The target is a resolvase/invertase-type recombinase catalytic domain-containing protein from Thermoactinomycetaceae.

Target sequence: MRLFSEMNREELRREIERLEEEMRRARRNGFVSELEILRQRINLAKSYLTDPNQIRPGAKYEVEGSDKPFFVEYLRGVMAWGHWEGDAEPVALPIGILKPLGPED

Starting minibinder: MSEEVRELRRLVLKLLPEVEAGADPEIAKEIAEAFREAAEKAENEKLKKEIEEGVGGFESLLEKHPSDEVAQLLSMAFLFYILSVLKKH

Predicted complex (target, then binder):
């Protein structure tokens, strides 16, 4: 298995497809505990596909799978550090699950 | 927010930059053991179950893919899973 950082965009997309197949196999075989970890691996792979320059510190983003926006304070590697709307506690998210607000792109 | 949730969040946020800098199967095993121990002490039964489930999945995947590079990625994935669990509590 190769590092995501060593893959070009086409290779990363194929790896995501492979991980999605691995999830389907795990679901089919009843390996429920692996599903959530594999989902986070996919989120990480998507983060390597995300141009970090498209994520602006000080901005608010929609998050895949969440109904709460996330305020980005700073980036480090493939992570955005910040906090959920309505929560002062700092946390981190993989940048690949951050989405622009609204239809403005 | 309960003290156990706050303590677990603190641990995850401490580990994330360390794992990002480098992890191998031994470090990944130590992480799994730490969270299994935390789950044993957990008072919230739903939280306990979710942590145990994540540790089990993490360990299962580590056995299938024992390289240093995969251990780092799985450890990061596991820590983000724990954060997603803690967000619900």
């Amino acid at each position: 298995m190769r590092l995501f950082s060593e893959m070009n965009r086409e290779e990363l997309r194929r790896e995501i497809e492979r991980l999605e197949e691995e999830m389907r196999r795990a679901r089919r075989n009843g390996f429920v505990s692996e599903l959530e970890i594999l989902r986070q691996r996919i989120n990480l792979a998507k983060s390597y596909l995300t141009d970090p320059n498209q994520i602006r510190p000080g901005a608010k983003y929609e998050v895949e799978g969440s109904d709460k926006p996330f305020f980005v304070e700073y980036l480090r590697g493939v992570m955005a550090w910040g906090h959920w709307e309505g929560d002062a506690e700092p946390v981190a998210l993989p940048i690949g699950i951050l989405k622009p607000l609204g239809p403005e792109d | 927010m309960s003290e156990e949730v706050r303590e677990l969040r603190r641990l995850v946020l401490k580990l994330l930059p360390e794992v990002e800098a480098g992890a191998d199967p031994e470090i990944a095993k130590e992480i799994a053991e730490a969270f299994r121990e935390a789950a044993e002490k957990a008072e919230n039964e739903k939280l306990k179950k979710e942590i145990e489930e994540g540790v089990g999945g993490f360990e299962s995947l580590l056995e299938k893919h024992p390289s240093d590079e995969v251990a780092q990625l799985l450890s990061m994935a596991f820590l983000f899973y724990i954060l997603s669990v803690l967000k619900k509590h």

Every structure here was predicted, and every binding outcome was inferred from those models rather than measured.

The first trial made the binder mutation Leu16→Val, and predicted affinity fell sharply. Leu16, in helix 1, had rested against target Met79, whereas the valine variant could not be placed on the target with confidence. Valine is shorter and less suited to a helix, so it may have compromised both reach and local structure. The starting sequence remained the working design.

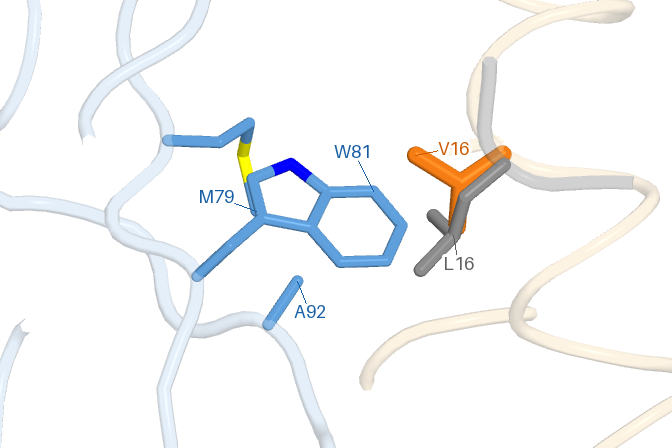
Binder Leu16→Val, with the old side chain in gray, the new one in orange, and target Met79, Trp81 and Ala92 in blue. Throughout, dashed lines are the polar contacts of just the one model drawn; the text counts only contacts that most of the models share.

The second trial combined Gly57→Arg, Lys64→Arg and Phe80→Asn. Predicted affinity dropped steeply, and no reliable complex emerged. In binder helix 3, Gly57 had grazed target Ser33, Glu34 and Ile37, while Lys64 formed a salt bridge with that glutamate. In helix 4, Phe80 had nestled against target Gln40, Met79, Leu93 and Pro94. Removing the ring from this largely nonpolar patch could explain the loss, as could crowding at position 57, but the effects were not separated.

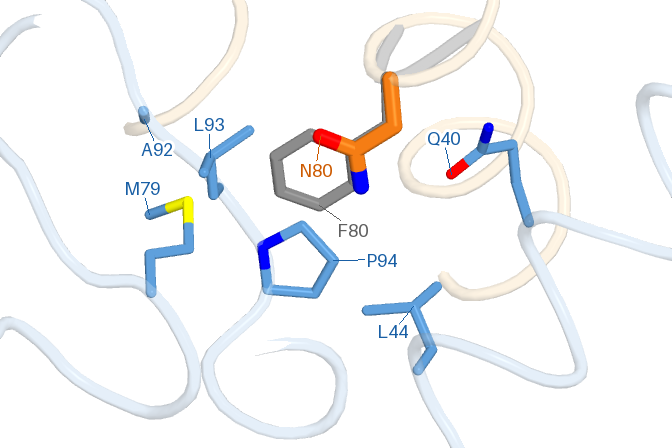
Binder Phe80→Asn, overlaid on the earlier design's pose, with target Gln40, Met79, Leu93 and Pro94.

Lys87→Val, in helix 4, left predicted affinity about the same. Both side chains lay against target Trp84, suggesting that this contact depended on hydrocarbon surface more than on charge. The working design kept lysine.

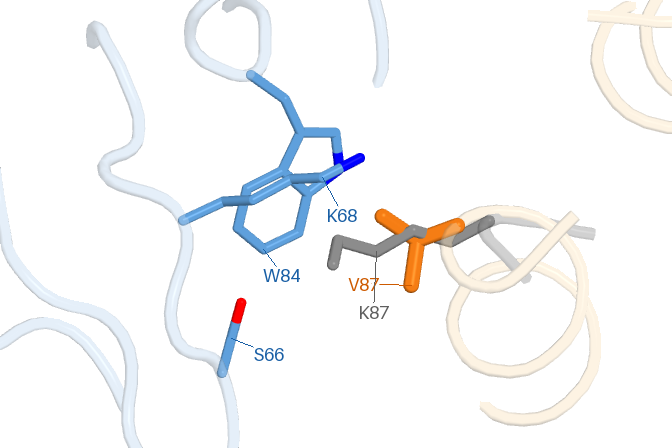
Binder Lys87→Val beside target Ser66, Lys68 and Trp84.

With Gly57→Ala, predicted affinity rose. The added methyl group met target Glu34, and binder Glu53 and Tyr81 gained hydrogen bonds to target Ser33, although binder Ser60 and Leu61 lost contact with the glutamate. Alanine may have filled a small gap or steadied helix 3, since it favors helices more than glycine does. The mutation entered the working design.

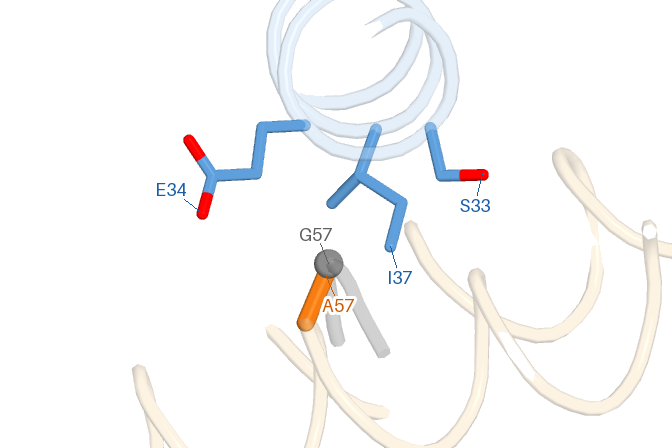
Binder Gly57→Ala facing target Ser33, Glu34 and Ile37.

Next came Leu73→Ser in helix 4, which raised predicted affinity substantially. Leucine had touched target Met1, Phe4 and Leu44; serine kept the Phe4 contact and formed a hydrogen bond with target Arg41. Elsewhere, binder Leu61 gained contact with target Glu34 and Ile37, and binder Lys64 paired with that glutamate. Binder Glu53 lost its hydrogen bond, and binder Phe80 lost contact with target Leu44 and Ala92. A small polar side chain probably suited the nearby arginine and let the helices settle differently. Ser73 was carried forward.

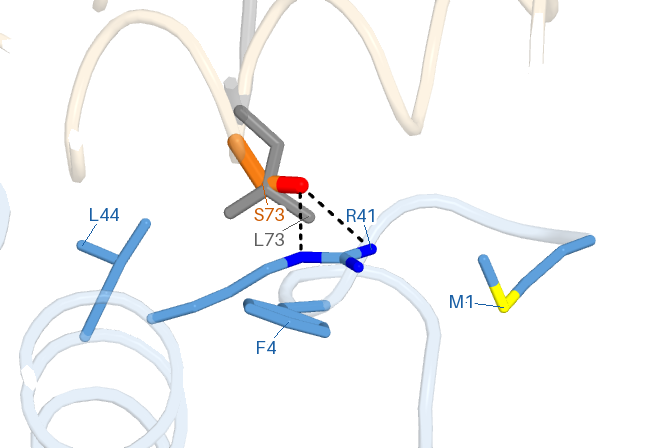
Binder Leu73→Ser among target Met1, Phe4, Arg41 and Leu44.

Predicted affinity held steady after Val70→Tyr, also in helix 4. Tyrosine preserved valine's contact with target Met1 and extended to target Arg41. The extra surface brought no evident benefit, and the mutation was not retained.

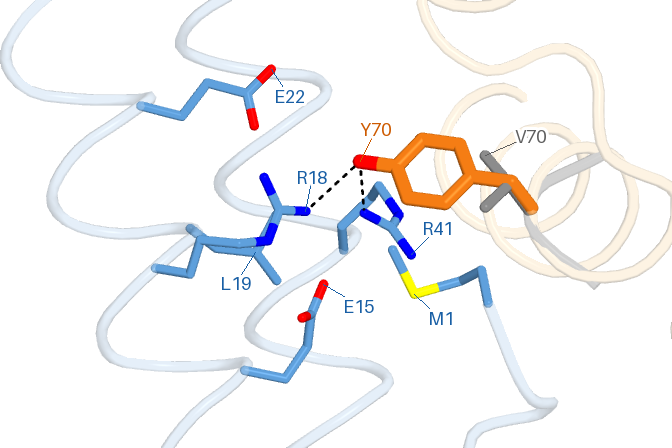
Binder Val70→Tyr near target Met1, Arg18, Glu22 and Arg41.

Leu61→His, in helix 3, lowered predicted affinity. Leucine had spanned target Glu34 and Ile37, but histidine touched only the glutamate. The salt bridge from binder Lys64 also disappeared, although binder Glu53 recovered its hydrogen bond to target Ser33. The polar ring was probably a poorer partner for the target's isoleucine, and leucine stayed.

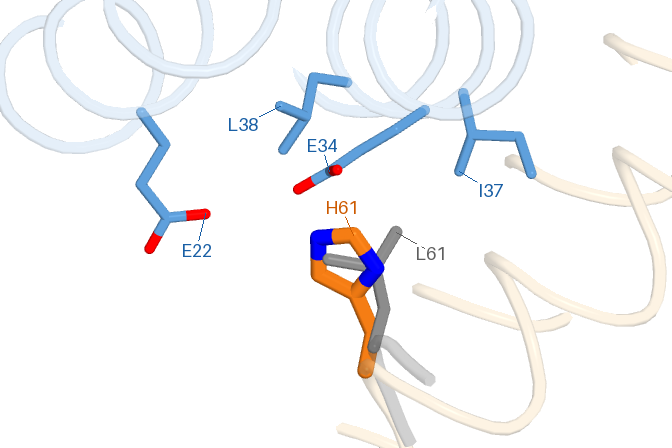
Binder Leu61→His with target Glu22, Glu34, Ile37 and Leu38.

The eighth trial introduced Phe80→Lys alone, and predicted affinity fell a long way. Phenylalanine had been seated against target Gln40, Met79, Leu93 and Pro94, but with lysine there was no trustworthy binding arrangement. This isolated the importance of position 80, where a flexible, charged chain apparently could not replace a broad nonpolar ring.

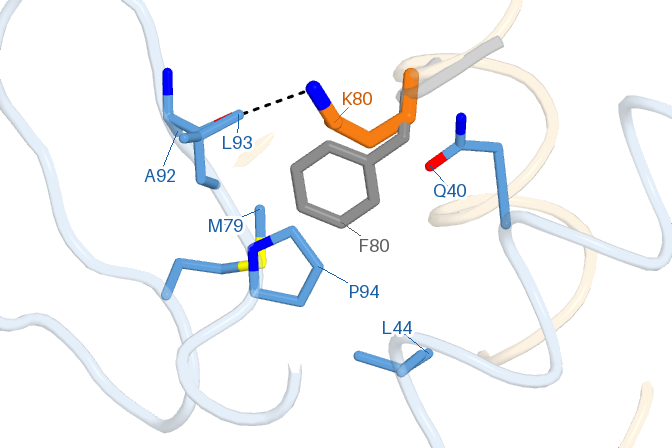
Binder Phe80→Lys with target Gln40, Met79, Leu93 and Pro94.

At the neighboring position, Tyr81→Leu produced a large fall in predicted affinity. Leucine still touched target Glu36 and Ile37, as tyrosine had, while binder Ala57 lost contact with target Glu34. These modest changes do not readily explain so large an effect. The ring may have offered a shape or reach that leucine lacked, and the working design kept it.

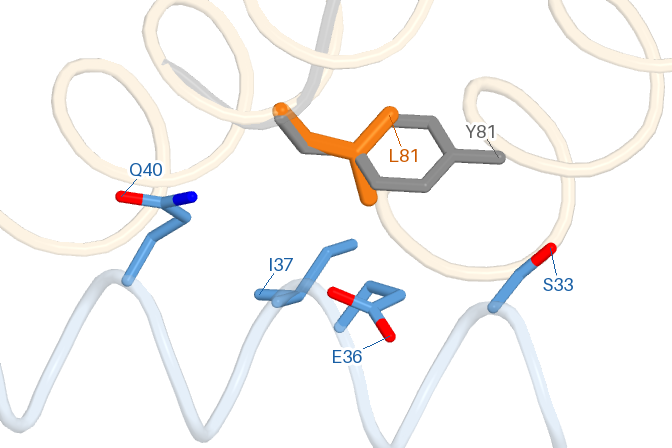
Binder Tyr81→Leu beside target Ser33, Glu36, Ile37 and Gln40.

Leu13→Gln, Phe80→Arg and Lys87→Phe were tried together, and predicted affinity declined sharply. In helix 1, Gln13 kept leucine's contact with target Val91 but lost target Trp81. Binder Arg80 retained target Gln40 and Pro94 while giving up Met79 and Leu93, and binder Phe87 still met target Trp84. Binder Leu16 also parted from target Met79, and binder Glu20 lost its hydrogen bond to the backbone of target Val78, though binder His65 gained one to target Glu22. Eroded nonpolar packing was a likely cause, consistent with the earlier changes at position 80, but no single mutation could be blamed.

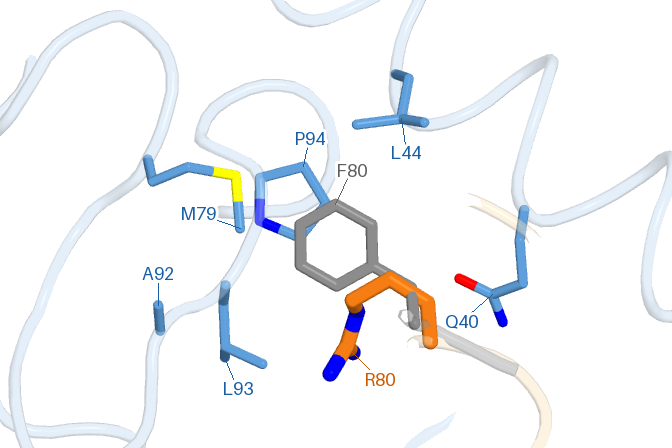
Binder Phe80→Arg with target Gln40, Met79, Leu93 and Pro94.

Leu61→Lys reduced predicted affinity. Lysine formed a salt bridge with target Glu22 but abandoned leucine's contacts with target Glu34 and Ile37. Binder Lys64 lost its own salt bridge, while binder Glu53 and Tyr81 gained hydrogen bonds to target Ser33. As with histidine, new polar interactions seemed not to repay the loss of leucine's fit, and the mutation was dropped.

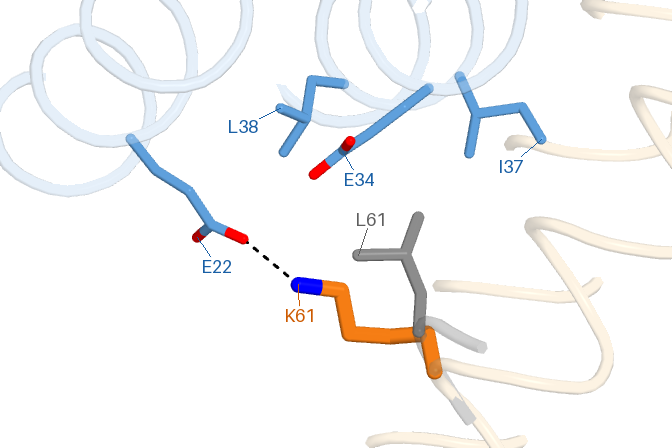
Binder Leu61→Lys near target Glu22, Glu34, Ile37 and Leu38.

Glu69→Gln, in helix 4, made little difference to predicted affinity. Glutamate had lain along target Arg2 and Leu3, and glutamine added target Met1 to these. The negative charge therefore appeared dispensable despite the nearby arginine. The working design was unchanged.

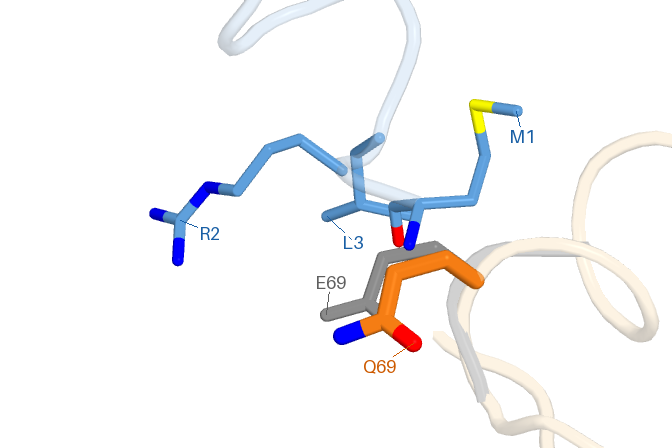
Binder Glu69→Gln alongside target Met1, Arg2 and Leu3.

The thirteenth trial brought together Val70→Ala, Tyr81→Phe and Ser84→Arg in helix 4, and predicted affinity increased. Binder Ala70 gave up valine's contact with target Met1 and only brushed target Arg41. Binder Phe81 kept a ring against target Glu36 and Ile37, suggesting that tyrosine's hydroxyl was unnecessary. Where binder Ser84 had scarcely reached target Gln40, the longer arginine donated a hydrogen bond to the backbone of target Gly65. Binder Ser60 and His65 also gained hydrogen bonds to target Glu34 and Glu22, respectively. The added polar contacts may have helped, but no mutation was tested alone. All three joined the working design.

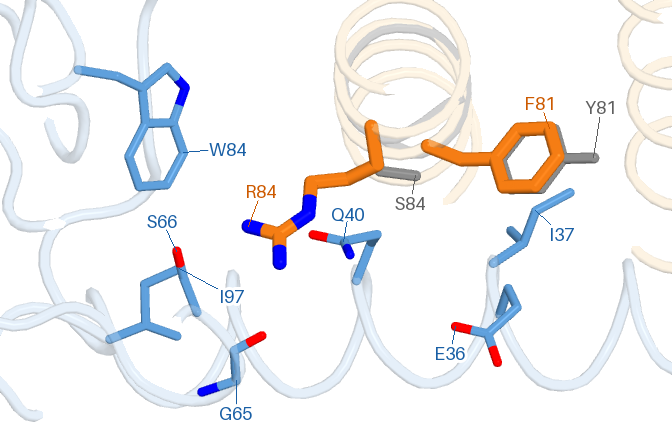
Binder Tyr81→Phe and Ser84→Arg with target Glu36, Ile37, Gln40 and Gly65.

After Glu20→Asp, Glu53→Asp and Ala57→Gly, predicted affinity was essentially unchanged. Binder position 20 traded its hydrogen bond to the backbone of target Val78 for contact with target Met79. Binder Asp53 used its own backbone to hydrogen-bond with target Ser33, which glutamate had only skimmed. Binder Gly57 loosened alanine's contacts with target Ser33 and Glu34, while binder Ser60 gained packing against the latter. These shifts may have offset one another, or alanine may have mattered less in this background. The set was not adopted.

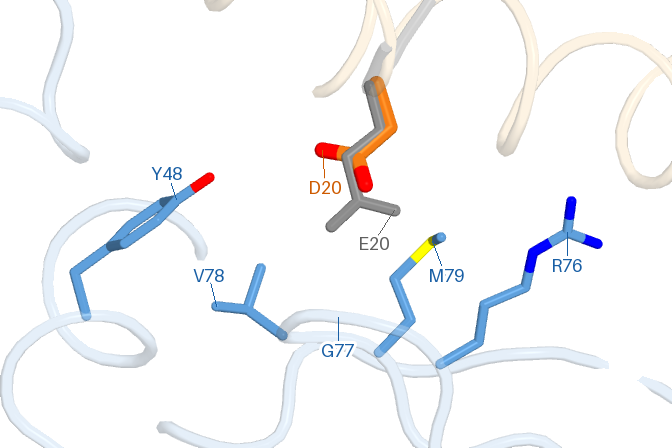
Binder Glu20→Asp near target Arg76, Gly77, Val78 and Met79.

Arg9→Met, in helix 1, kept predicted affinity roughly level. Arginine had touched target Glu89 and Val91 and formed a salt bridge with the glutamate, whereas methionine contacted only the valine. That ion pair apparently contributed little overall, though arginine remained in the working design.

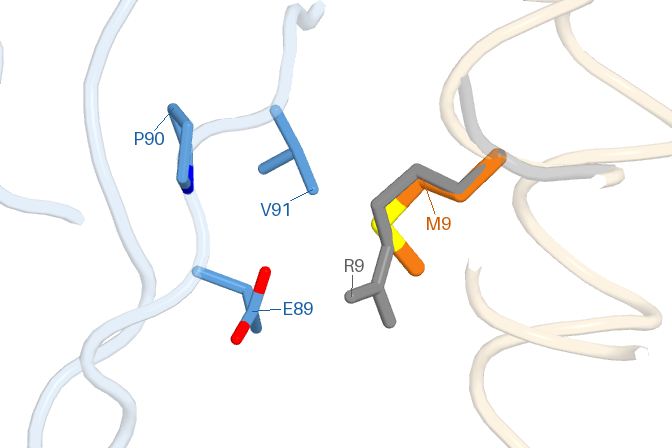
Binder Arg9→Met beside target Glu89, Pro90 and Val91.

When Met1→Gln, Pro17→Met and Leu61→Tyr were combined, predicted affinity fell. At the binder's N terminus, glutamine retained little of methionine's contact with target Glu89. In helix 1, Met17 preserved proline's contacts with target Arg76 and Trp81. Binder Tyr61 still met target Glu34 and Ile37 and hydrogen-bonded to the glutamate's backbone, but lost target Leu38. The hydrogen bonds from binder Glu20 and Ser60 vanished, as did the salt bridge from binder Lys64. That last loss echoed the other replacements of Leu61, making tyrosine a plausible but unproven cause.

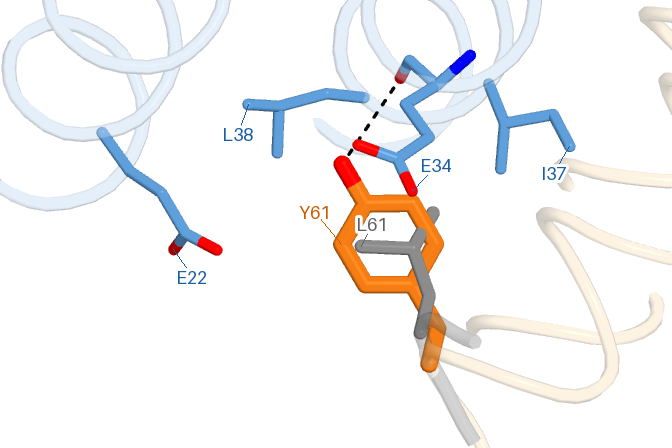
Binder Leu61→Tyr among target Glu22, Glu34, Ile37 and Leu38.

Leu13→Ile had no appreciable effect on predicted affinity. Both isomers lay against target Trp81 and Val91, so either nonpolar shape seemed acceptable. Binder Arg9 switched its salt bridge from target Glu89 to Asp87, binder Leu16 gained contact with target Trp81, and binder Glu20 lost its hydrogen bond. Leucine was retained.

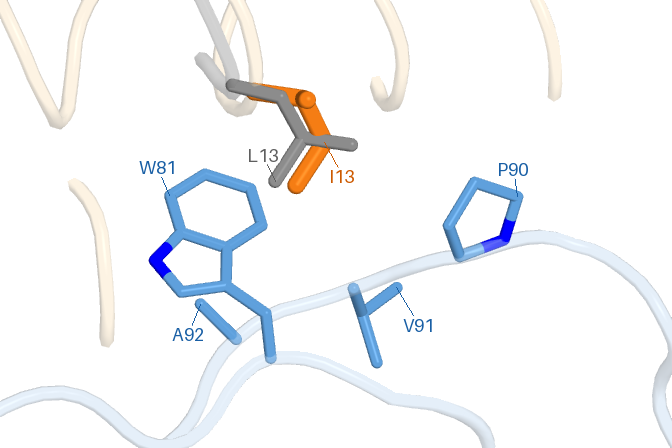
Binder Leu13→Ile with target Trp81, Pro90, Val91 and Ala92.

With Arg9→Trp, predicted affinity stayed about where it was. Tryptophan lost arginine's contacts with target Glu89, kept target Val91 and hydrogen-bonded to the backbone of target Pro90. Binder Leu83 also came against that valine. Position 9 again appeared tolerant of quite different large side chains, and the mutation was not carried forward.

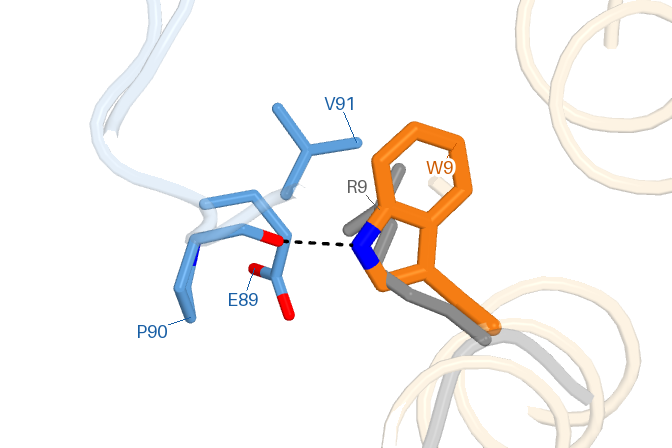
Binder Arg9→Trp beside target Glu89, Pro90 and Val91.

The best design overall was the working design from the thirteenth trial, carrying Gly57→Ala, Val70→Ala, Leu73→Ser, Tyr81→Phe and Ser84→Arg. Its predicted affinity was far above that of the starting minibinder, and its interface was modelled with confidence.

Final sequence: MSEEVRELRRLVLKLLPEVEAGADPEIAKEIAEAFREAAEKAENEKLKKEIEEGVGAFESLLEKHPSDEAAQSLSMAFLFFILRVLKKH

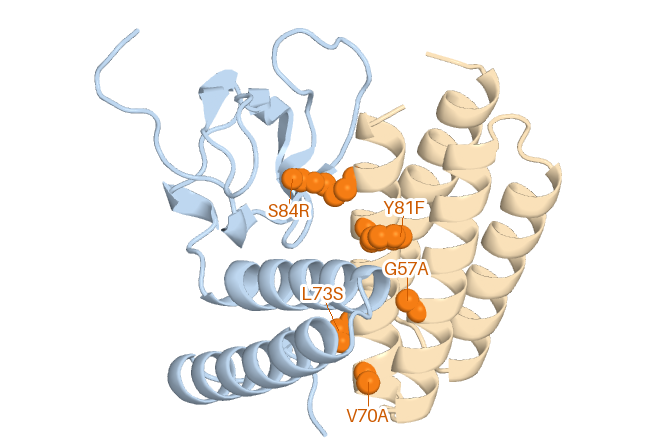
The final complex, with the target in pale blue, the binder in pale orange, and side chains that differ from the start as orange spheres.

Taken together, the predictions favored a binder anchored by aromatic side chains in helix 4: Phe80 against target Gln40, Met79, Leu93 and Pro94, and phenylalanine or tyrosine at position 81 against target Glu36 and Ile37. They strongly preferred serine to leucine at position 73, beside target Arg41. In helix 3 they favored Leu61 on target Ile37, with binder Lys64 paired to target Glu34 and a small residue at position 57. In helix 1 they favored Leu16 on target Met79 and accepted leucine or isoleucine at position 13, against target Trp81 and Val91. Binder Ala70, Phe81 and Arg84 improved predicted affinity as a group, with their individual shares unknown.

Binder positions 9, 69, 70 and 87 tolerated the single mutations tried and looked the most open to variation. The predictions argued against polar or charged residues at positions 61 and 80, valine at 16 and leucine at 81. A new hydrogen bond or salt bridge was no guarantee of higher predicted affinity, particularly when it came at the expense of nonpolar packing at positions 61 or 80.